# Designing a minibinder against an Acetobacteraceae AAA ATPase

The target is an AAA ATPase central domain protein from Acetobacteraceae.

Target sequence: MDGILFIDEAYTLSGGKGGHDFGQEAIDTLLKEMEDKRDRLVIIVAGYPAEMRAFINSNPGLASRFAKTIEFQPYSPPELIEIFKGMLRKEDLHLAPDWPEAELTGWFSSRLTDPQFGNARTVRTIVERIREAQSLRLAQNGAGDLQTVTAEDVQEALASC

Starting binder sequence: RPRKFLAIVEGDTLRVFDEDGEQLAILLGNVPDDQTPIEKRRMNEIIIANLSLVGEVEVRYLN

Predicted structure:
Amino acid sequence: MDGILFIDEAYTLSGGKGGHDFGQEAIDTLLKEMEDKRDRLVIIVAGYPAEMRAFINSNPGLASRFAKTIEFQPYSPPELIEIFKGMLRKEDLHLAPDWPEAELTGWFSSRLTDPQFGNARTVRTIVERIREAQSLRLAQNGAGDLQTVTAEDVQEALASC
Amino acid sequence: RPRKFLAIVEGDTLRVFDEDGEQLAILLGNVPDDQTPIEKRRMNEIIIANLSLVGEVEVRYLN
């Protein structure tokens, strides 16, 4: 293996963006390079699942050369926890040290038999319920750190499920 | 403004998310189907390194 070609959002090569139709020529060139350098070149494409699926399926040559996608694997409970923490950080929120991680992990684990469970939407729903619980707690208590998510906030959100 | 990614590594599995929590698909061309666990983990490191060229990457290891 002599090189890596990394392409972010490769579906933008399909044309339409920018108003010019050069995308098919770029795809044909990529396919030729992949074949010519089969043992020397590794290609990594990254992008959003729906657009990536459309891109790969638009050309049989792409479909035959890209065998793997991770969009269909269910998230594990530890992965869901990391997504959850990431969403809180984006909101400038942090978890109190005694937050019930094991309880949230168990909540995710108990729902793994549902094929639609374990996606980012489910995690967003829990974050929203936590924000609602936090707001109610702060209003009832009249004081508190607006950036801290407490164990009570998490437990209240889970109870509403 | 640079893109931000969260990369979650568990054993030989890599999942990549944008800053909104949306998962990215990562597809590999010209990679053998029969990679060993060590080869998969090395490929994951290569993917993370290349993502770091187009954005900021936060990496989390789970076990």

Every structure and effect described here comes from computational prediction, not measurement.

## The binder's helix and sheet

What happens when binder Ile8 changes to Leu and Leu51 to Phe?

This candidate is expected to be a stronger binder and becomes the working design. On the first strand, Leu8 rests against target Glu79 and Glu82, as Ile did. On the helix, Phe51 keeps the contact with target Phe6 and also reaches Ala46. The larger ring may cover this nonpolar patch better, though either mutation could be responsible.

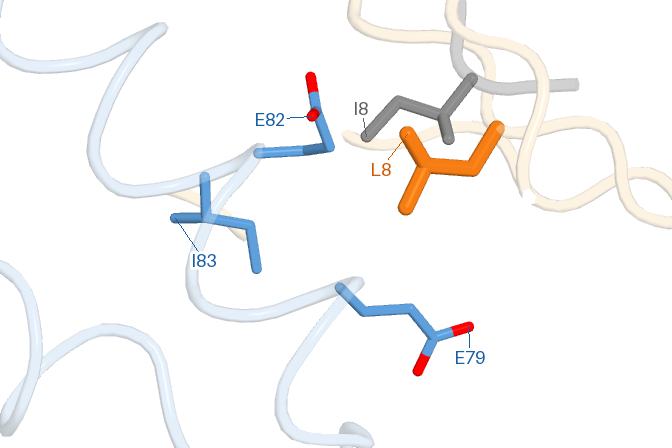
Binder Ile8 to Leu is shown near target Glu79, Glu82 and Ile83, with the old side chain gray, the new one orange and target residues blue. Dashes in these pictures mark polar contacts in a single prediction; some don't hold up in repeat predictions, and the text doesn't count them.

How does the binder fare with Asp33 to Tyr and Ile46 to Phe?

The pair is predicted to weaken binding. Loop residue Asp33 only grazes target Lys68, whereas Tyr lies against Ala67. On the helix, Phe46 adds target Met1 to the existing Ile4 contact. Binder Gln23 loses target Phe72, but the contacts offer no clear explanation.

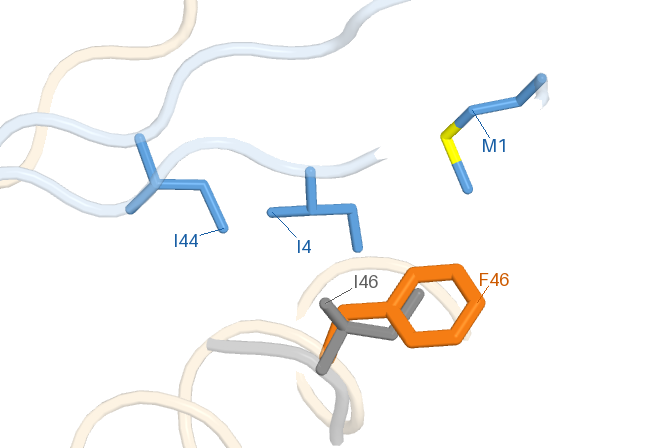
Binder Ile46 to Phe is shown with target Met1, Ile4 and Ile44.

What follows from Ile26 to Val and Leu27 to Arg in the binder's third strand?

Binding is predicted to diminish sharply, and no reliable bound arrangement emerges. Ile26 hardly meets the target, but Leu27 hydrogen-bonds through its backbone to target Val45 and nestles among Met52, Ile56 and Phe66. A charge in that oily pocket is the likelier problem.

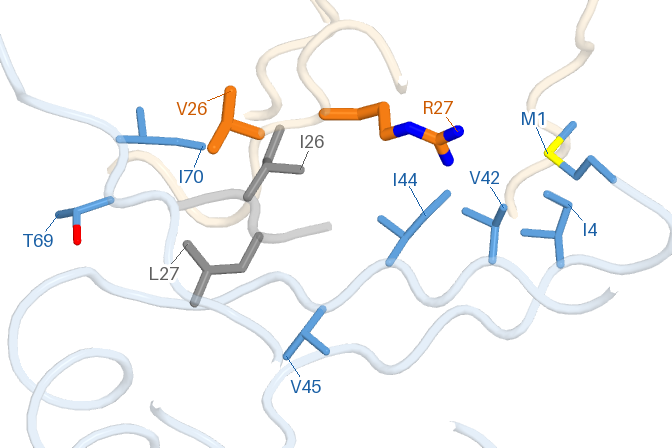
Binder Leu27 to Arg and Ile26 to Val are overlaid on the earlier pose, near target Ile44, Val45 and Ile70.

What about binder Glu22 to Arg with Leu27 to Ile?

A weaker binder is expected. Ile27 keeps leucine's contacts and loop residue Arg22 still leans on target Tyr48, although binder Arg3 loses its hydrogen bond to that tyrosine. Isoleucine's branching may fit less well, or Arg22 may be unwelcome near target Arg124.

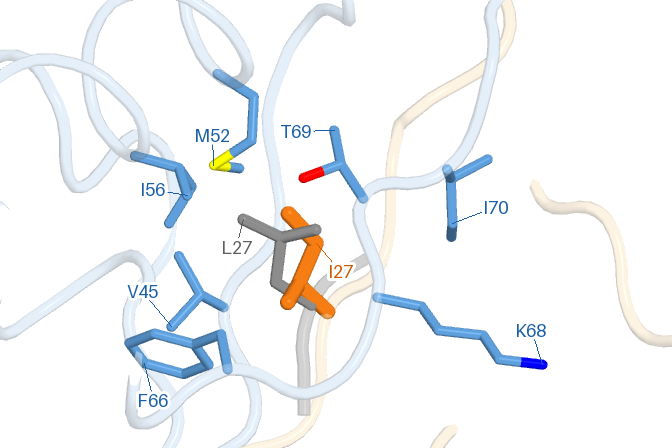
Binder Leu27 to Ile is shown with target Val45, Met52, Ile56 and Phe66.

## The third strand and its surroundings

What is the effect of Leu24 to Ile and Val31 to Ala, in the binder loops flanking this strand?

Together they are predicted to boost binding, and both enter the working design. Leu24 contacts target Tyr48, while Ile24 spans Ala46, Gly47 and Tyr48. Ala31 gives up most of valine's contact with target Val42. Binder Glu22 also gains a salt bridge to target Arg124, so a better-seated loop around position 24 may contribute.

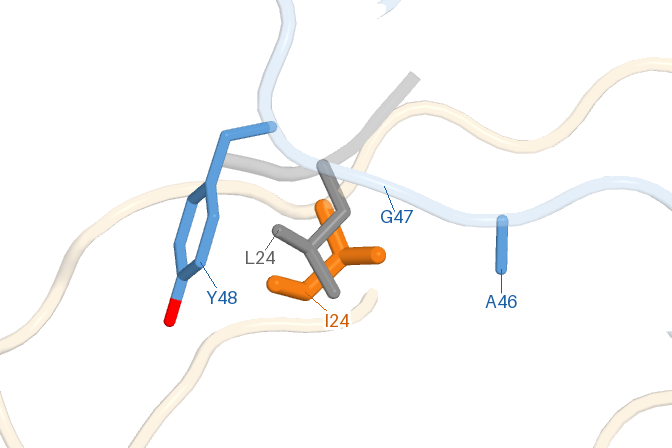
Binder Leu24 to Ile is shown with target Ala46, Gly47 and Tyr48.

How do binder Leu27 to Asp and Asn50 to Ser affect the complex?

They are predicted to weaken binding severely, leaving no dependable pose. In the working design, Leu27 touches target Ile70 as well as Met52, Ile56 and Phe66, and helix residue Asn50 lies on target Phe6. Burying aspartate would strip water from its charge with little compensation.

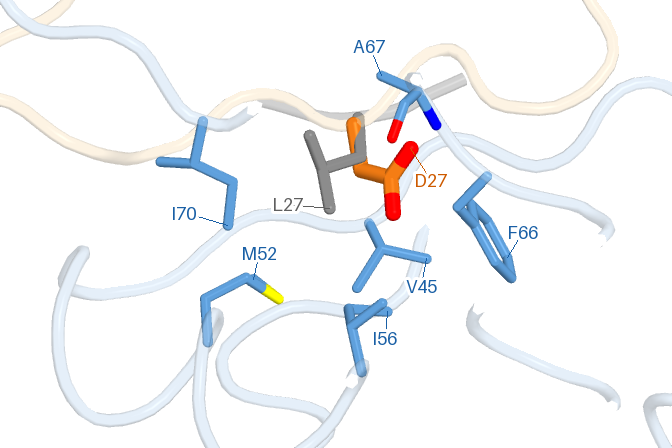
Binder Leu27 to Asp is overlaid on the earlier pose, among target Met52, Ile56, Phe66 and Ile70.

What if binder Leu27 to Asp comes with Asp12 to Pro?

This candidate is expected to be a much weaker binder, again without a settled pose. Loop residue Asp12 has no consistent target contact, so suspicion falls on Asp27, though proline could also distort the loop.

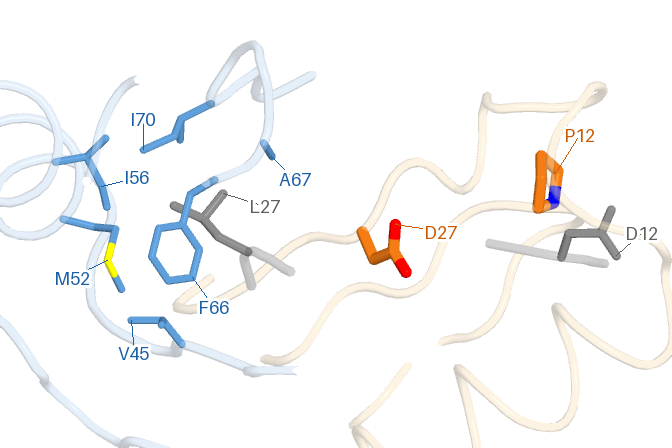
Binder Leu27 to Asp and Asp12 to Pro are overlaid on the earlier pose, with target Met52, Ile56 and Phe66.

What does binder Gln35 to Leu do alongside Asn50 to Ser?

The combination is predicted to diminish binding greatly. Loop position 35 has no lasting target contact either way, and Ser50 still touches target Phe6. However, binder Leu6 loses target Glu82 and Ile83, and Leu27 trades target Ile70 for Thr69. The shorter serine may let the binder shift, but its effect is not isolated.

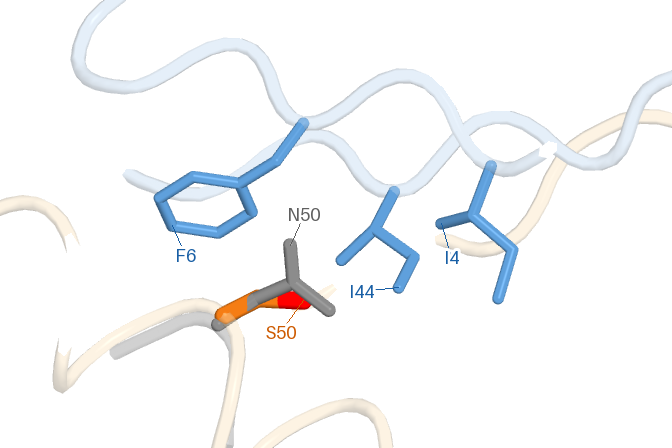
Binder Asn50 to Ser is shown with target Ile4, Phe6 and Ile44.

And binder Leu27 to Asp paired with Gln35 to Leu?

A far weaker binder is expected, with no trustworthy placement on the target. Gln35 has no steady contact to lose, whereas Asp27 again replaces the pocket's nonpolar occupant with a charge.

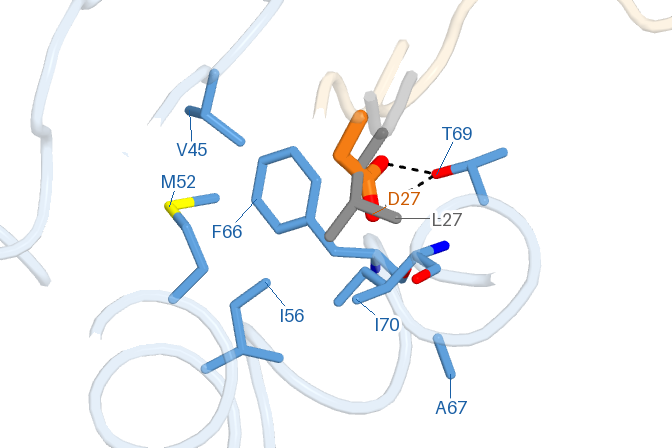
Binder Leu27 to Asp is shown with target Val45, Met52, Ile56, Phe66 and Ile70.

What comes of binder Ala31 to Val with Gln35 to Leu?

These mutations are predicted to weaken binding. Val31 restores the contact with target Val42, but binder Ile47 loses target Ile44. Leu35 has no steady partner, so its nonpolar surface probably earns nothing.

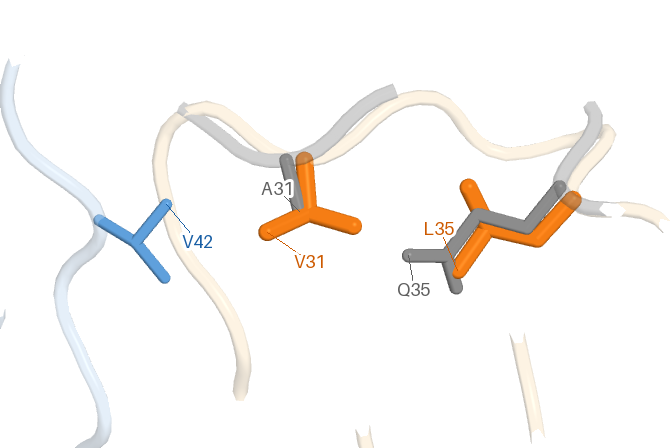
Binder Ala31 to Val and Gln35 to Leu are shown with target Val42.

How does the binder respond to Leu27 to Phe and Ile47 to Lys?

Binding is predicted to weaken drastically, and the pose becomes uncertain. Phe27 keeps the pocket's nonpolar chemistry but changes the shape filling it. Lys47 puts a charge where the helix meets target Ile44, which could be damaging by itself.

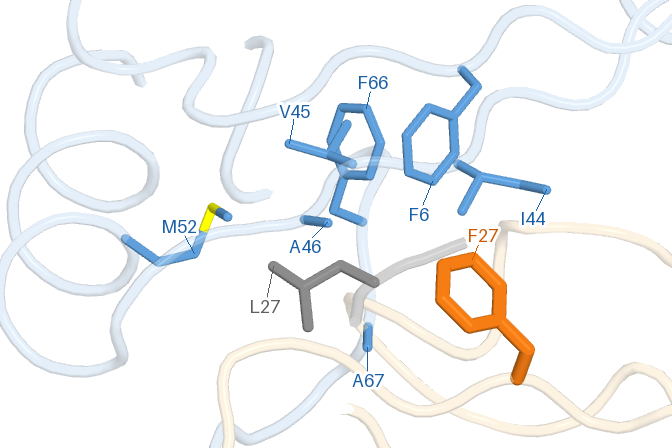
Binder Leu27 to Phe is overlaid on the earlier pose, near target Val45, Met52 and Phe66.

## Across the binder's sheet

What results from binder Phe17 to Trp and Glu22 to Gln?

The candidate is expected to be a weaker binder. On the second strand, Trp17 keeps target Tyr75 and Ile83 and adds Glu79, but binder Leu6 loses that Ile83 contact. Neutral Gln22 stays on target Tyr48 while giving up the salt bridge to Arg124. Crowding or the lost charge pairing could explain the result.

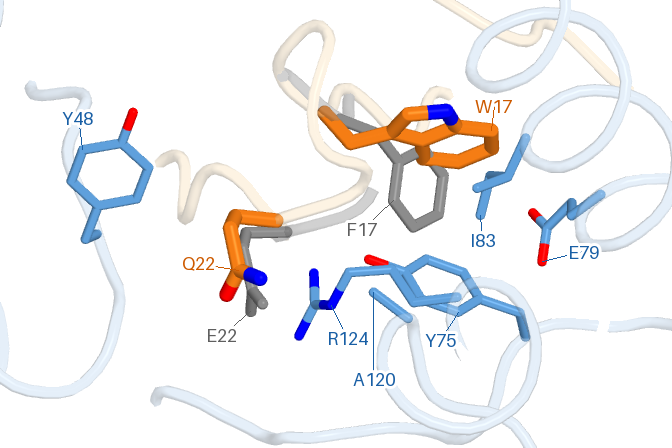
Binder Phe17 to Trp and Glu22 to Gln are shown with target Tyr48, Tyr75, Ile83 and Arg124.

What about binder Phe17 to Ile with Gly29 to Leu?

Predicted binding is essentially unchanged, so the working design stays. Ile17 preserves the contacts with target Tyr75 and Ile83. Leu29 retains glycine's backbone hydrogen bond to target Ile43 and adds nonpolar contacts, including Leu30, Met34 and Phe66. Losses elsewhere, such as binder Leu27 leaving target Ile56, may offset these.

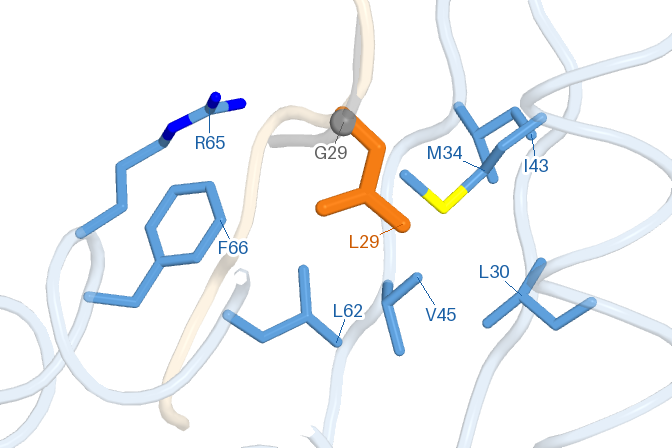
Binder Gly29 to Leu is shown with target Leu30, Met34, Ile43, Val45 and Phe66.

How do binder Arg15 to Lys and Leu27 to Trp fare?

They are predicted to diminish binding. Lys15 keeps the salt bridge to target Glu79, while its hydrogen bond moves from the backbone of Gln73 to that of Pro74. Trp27 stays in the pocket, losing target Ile70 and gaining side-chain contact with Val45 and Lys68. A large ring can therefore be accommodated, though perhaps less snugly than leucine.

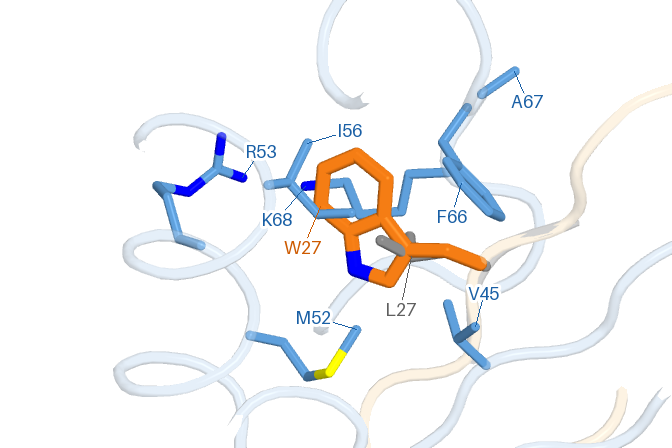
Binder Leu27 to Trp is shown with target Val45, Met52, Ile56, Phe66 and Lys68.

What happens with binder Leu6 to Phe and Asp20 to Ser?

A much weaker binder is expected. On the first strand, Leu6 sits against target Glu82 and Ile83, whereas Phe6 meets Gly86 instead. In the loop, Ser20 loses aspartate's salt bridge to target Lys90 and its backbone hydrogen bond to Arg124. Either disruption could be costly.

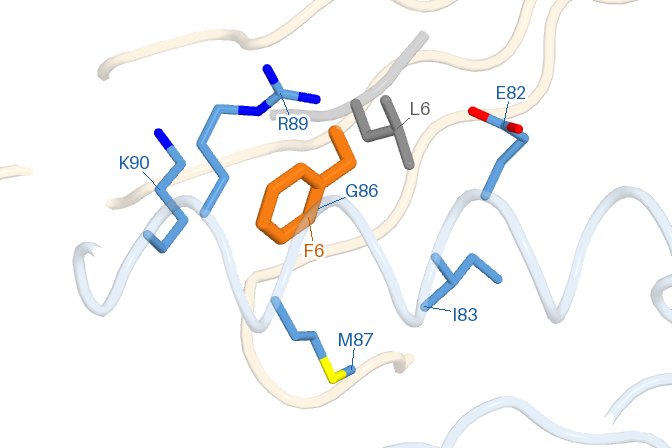
Binder Leu6 to Phe is shown with target Glu82, Ile83, Gly86 and Lys90.

## Around target Tyr48 and the strand pairing

What is the effect of binder Ile24 to Tyr and Ala31 to Leu?

The pair is predicted to weaken binding. Tyr24 keeps isoleucine's contacts and adds hydrogen bonds to target Asp8 and Glu9, while Leu31 only brushes target Val42. Binder Arg3 and Glu22 both lose interactions with target Tyr48, suggesting that the new ring displaces its neighbors.

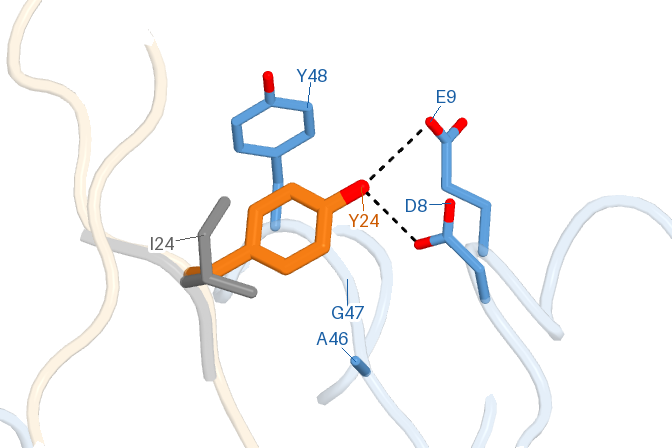
Binder Ile24 to Tyr is shown with target Asp8, Glu9, Ala46, Gly47 and Tyr48.

What follows from binder Asp18 to Val and Gly29 to Met?

Binding is predicted to diminish steeply. On the second strand, Val18 touches target Tyr48 but cannot hydrogen-bond to it as aspartate does. The Arg3 bond to target Tyr48 and the Glu22 bridge to target Arg124 also disappear. Met29 adds contacts with target Met34 and Phe66. Since a bulky residue was tolerated there earlier, losing Asp18 seems the likelier cause.

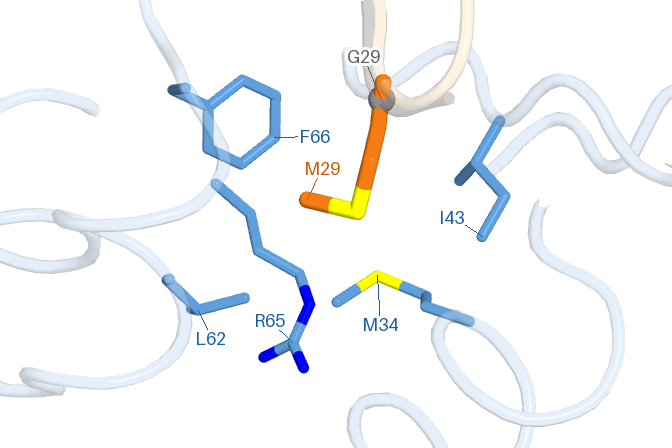
Binder Gly29 to Met is shown with target Met34, Ile43 and Phe66.

How does binder Leu27 to Asp behave with Glu58 to Thr?

This candidate is expected to be a far weaker binder, with no convincing pose. Threonine removes the charge that pairs the fourth strand with target Arg89. Still, Asp27 has accompanied the same collapse with every partner mutation, which points to the pocket.

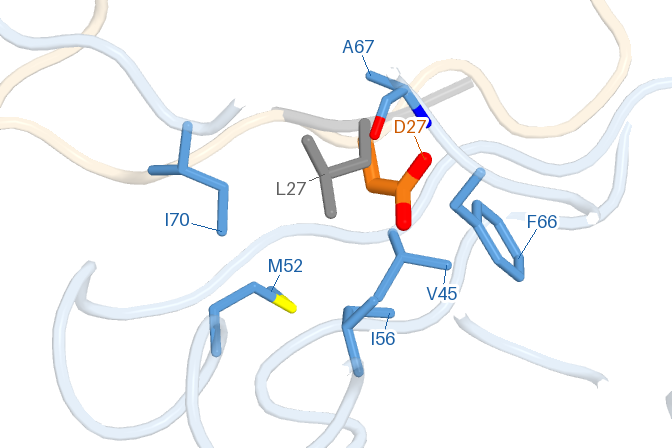
Binder Leu27 to Asp is overlaid on the earlier pose, beside target Val45, Met52, Ile56 and Phe66.

What do binder Asp18 to Leu and Glu58 to Asp do?

They are predicted to weaken binding. Asp58 maintains the salt bridge to target Arg89. Leu18, like valine, touches target Tyr48 without a hydrogen bond. Binder Arg3 again loses its bond to that tyrosine, and Asp20 loses its bridge to target Lys90. Asp18 plausibly helps organize this polar network.

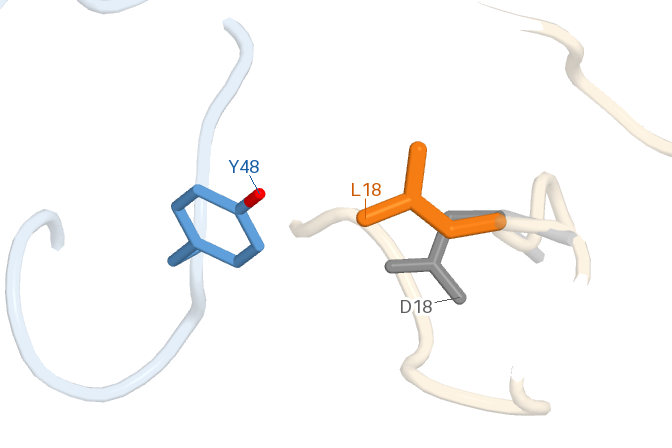
Binder Asp18 to Leu is shown with target Tyr48.

## The whole interface

The best design carries Ile8 to Leu, Leu24 to Ile, Val31 to Ala and Leu51 to Phe, and is expected to be a much stronger binder than the starting design.

Final binder sequence: RPRKFLALVEGDTLRVFDEDGEQIAILLGNAPDDQTPIEKRRMNEIIIANFSLVGEVEVRYLN

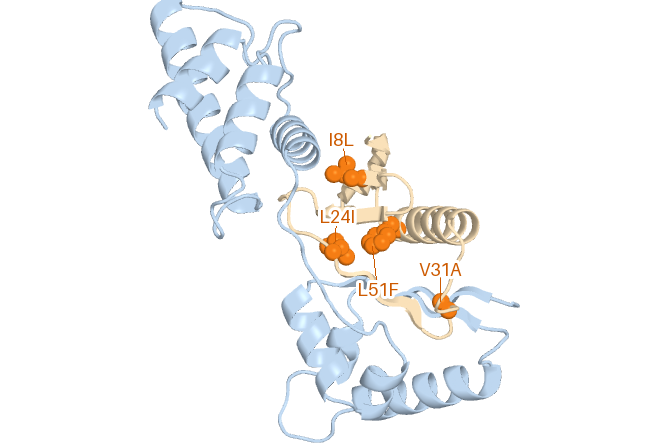
The final complex shows the target in pale blue and the binder in pale orange, with side chains that differ from the start as orange spheres.

The predictions favor a binder that extends the target's sheet, with the backbones of binder Ala25, Leu27 and Gly29 bonded to target Gly47, Val45 and Ile43. Leucine is the favored side chain at position 27, among target Met52, Ile56, Phe66 and Ile70. Beside the strand, they favor Ile24 and a small Ala31. On the helix, Ile46 and Ile47 cover target Ile4 and Ile44, while Asn50, Phe51 and Val54 surround target Phe6. Nonpolar binder Leu6, Leu8 and Phe17 cover the patch around target Tyr75, Glu79, Glu82 and Ile83.

Around this core, the predictions favor matched polar partners: binder Asp18 with target Tyr48, Arg3 with target Asp8 and Glu9, and Arg15 with target Glu79. Acidic side chains at binder positions 20, 22 and 58 meet target Lys90, Arg124 and Arg89.

Because the mutations came in pairs, individual preferences remain inferences. The clearest thing to avoid is a charge at binder position 27. The predictions also argue against a charge at 47, serine at 50, nonpolar replacements for Asp18, and extra bulk that adds local contacts while disturbing established ones.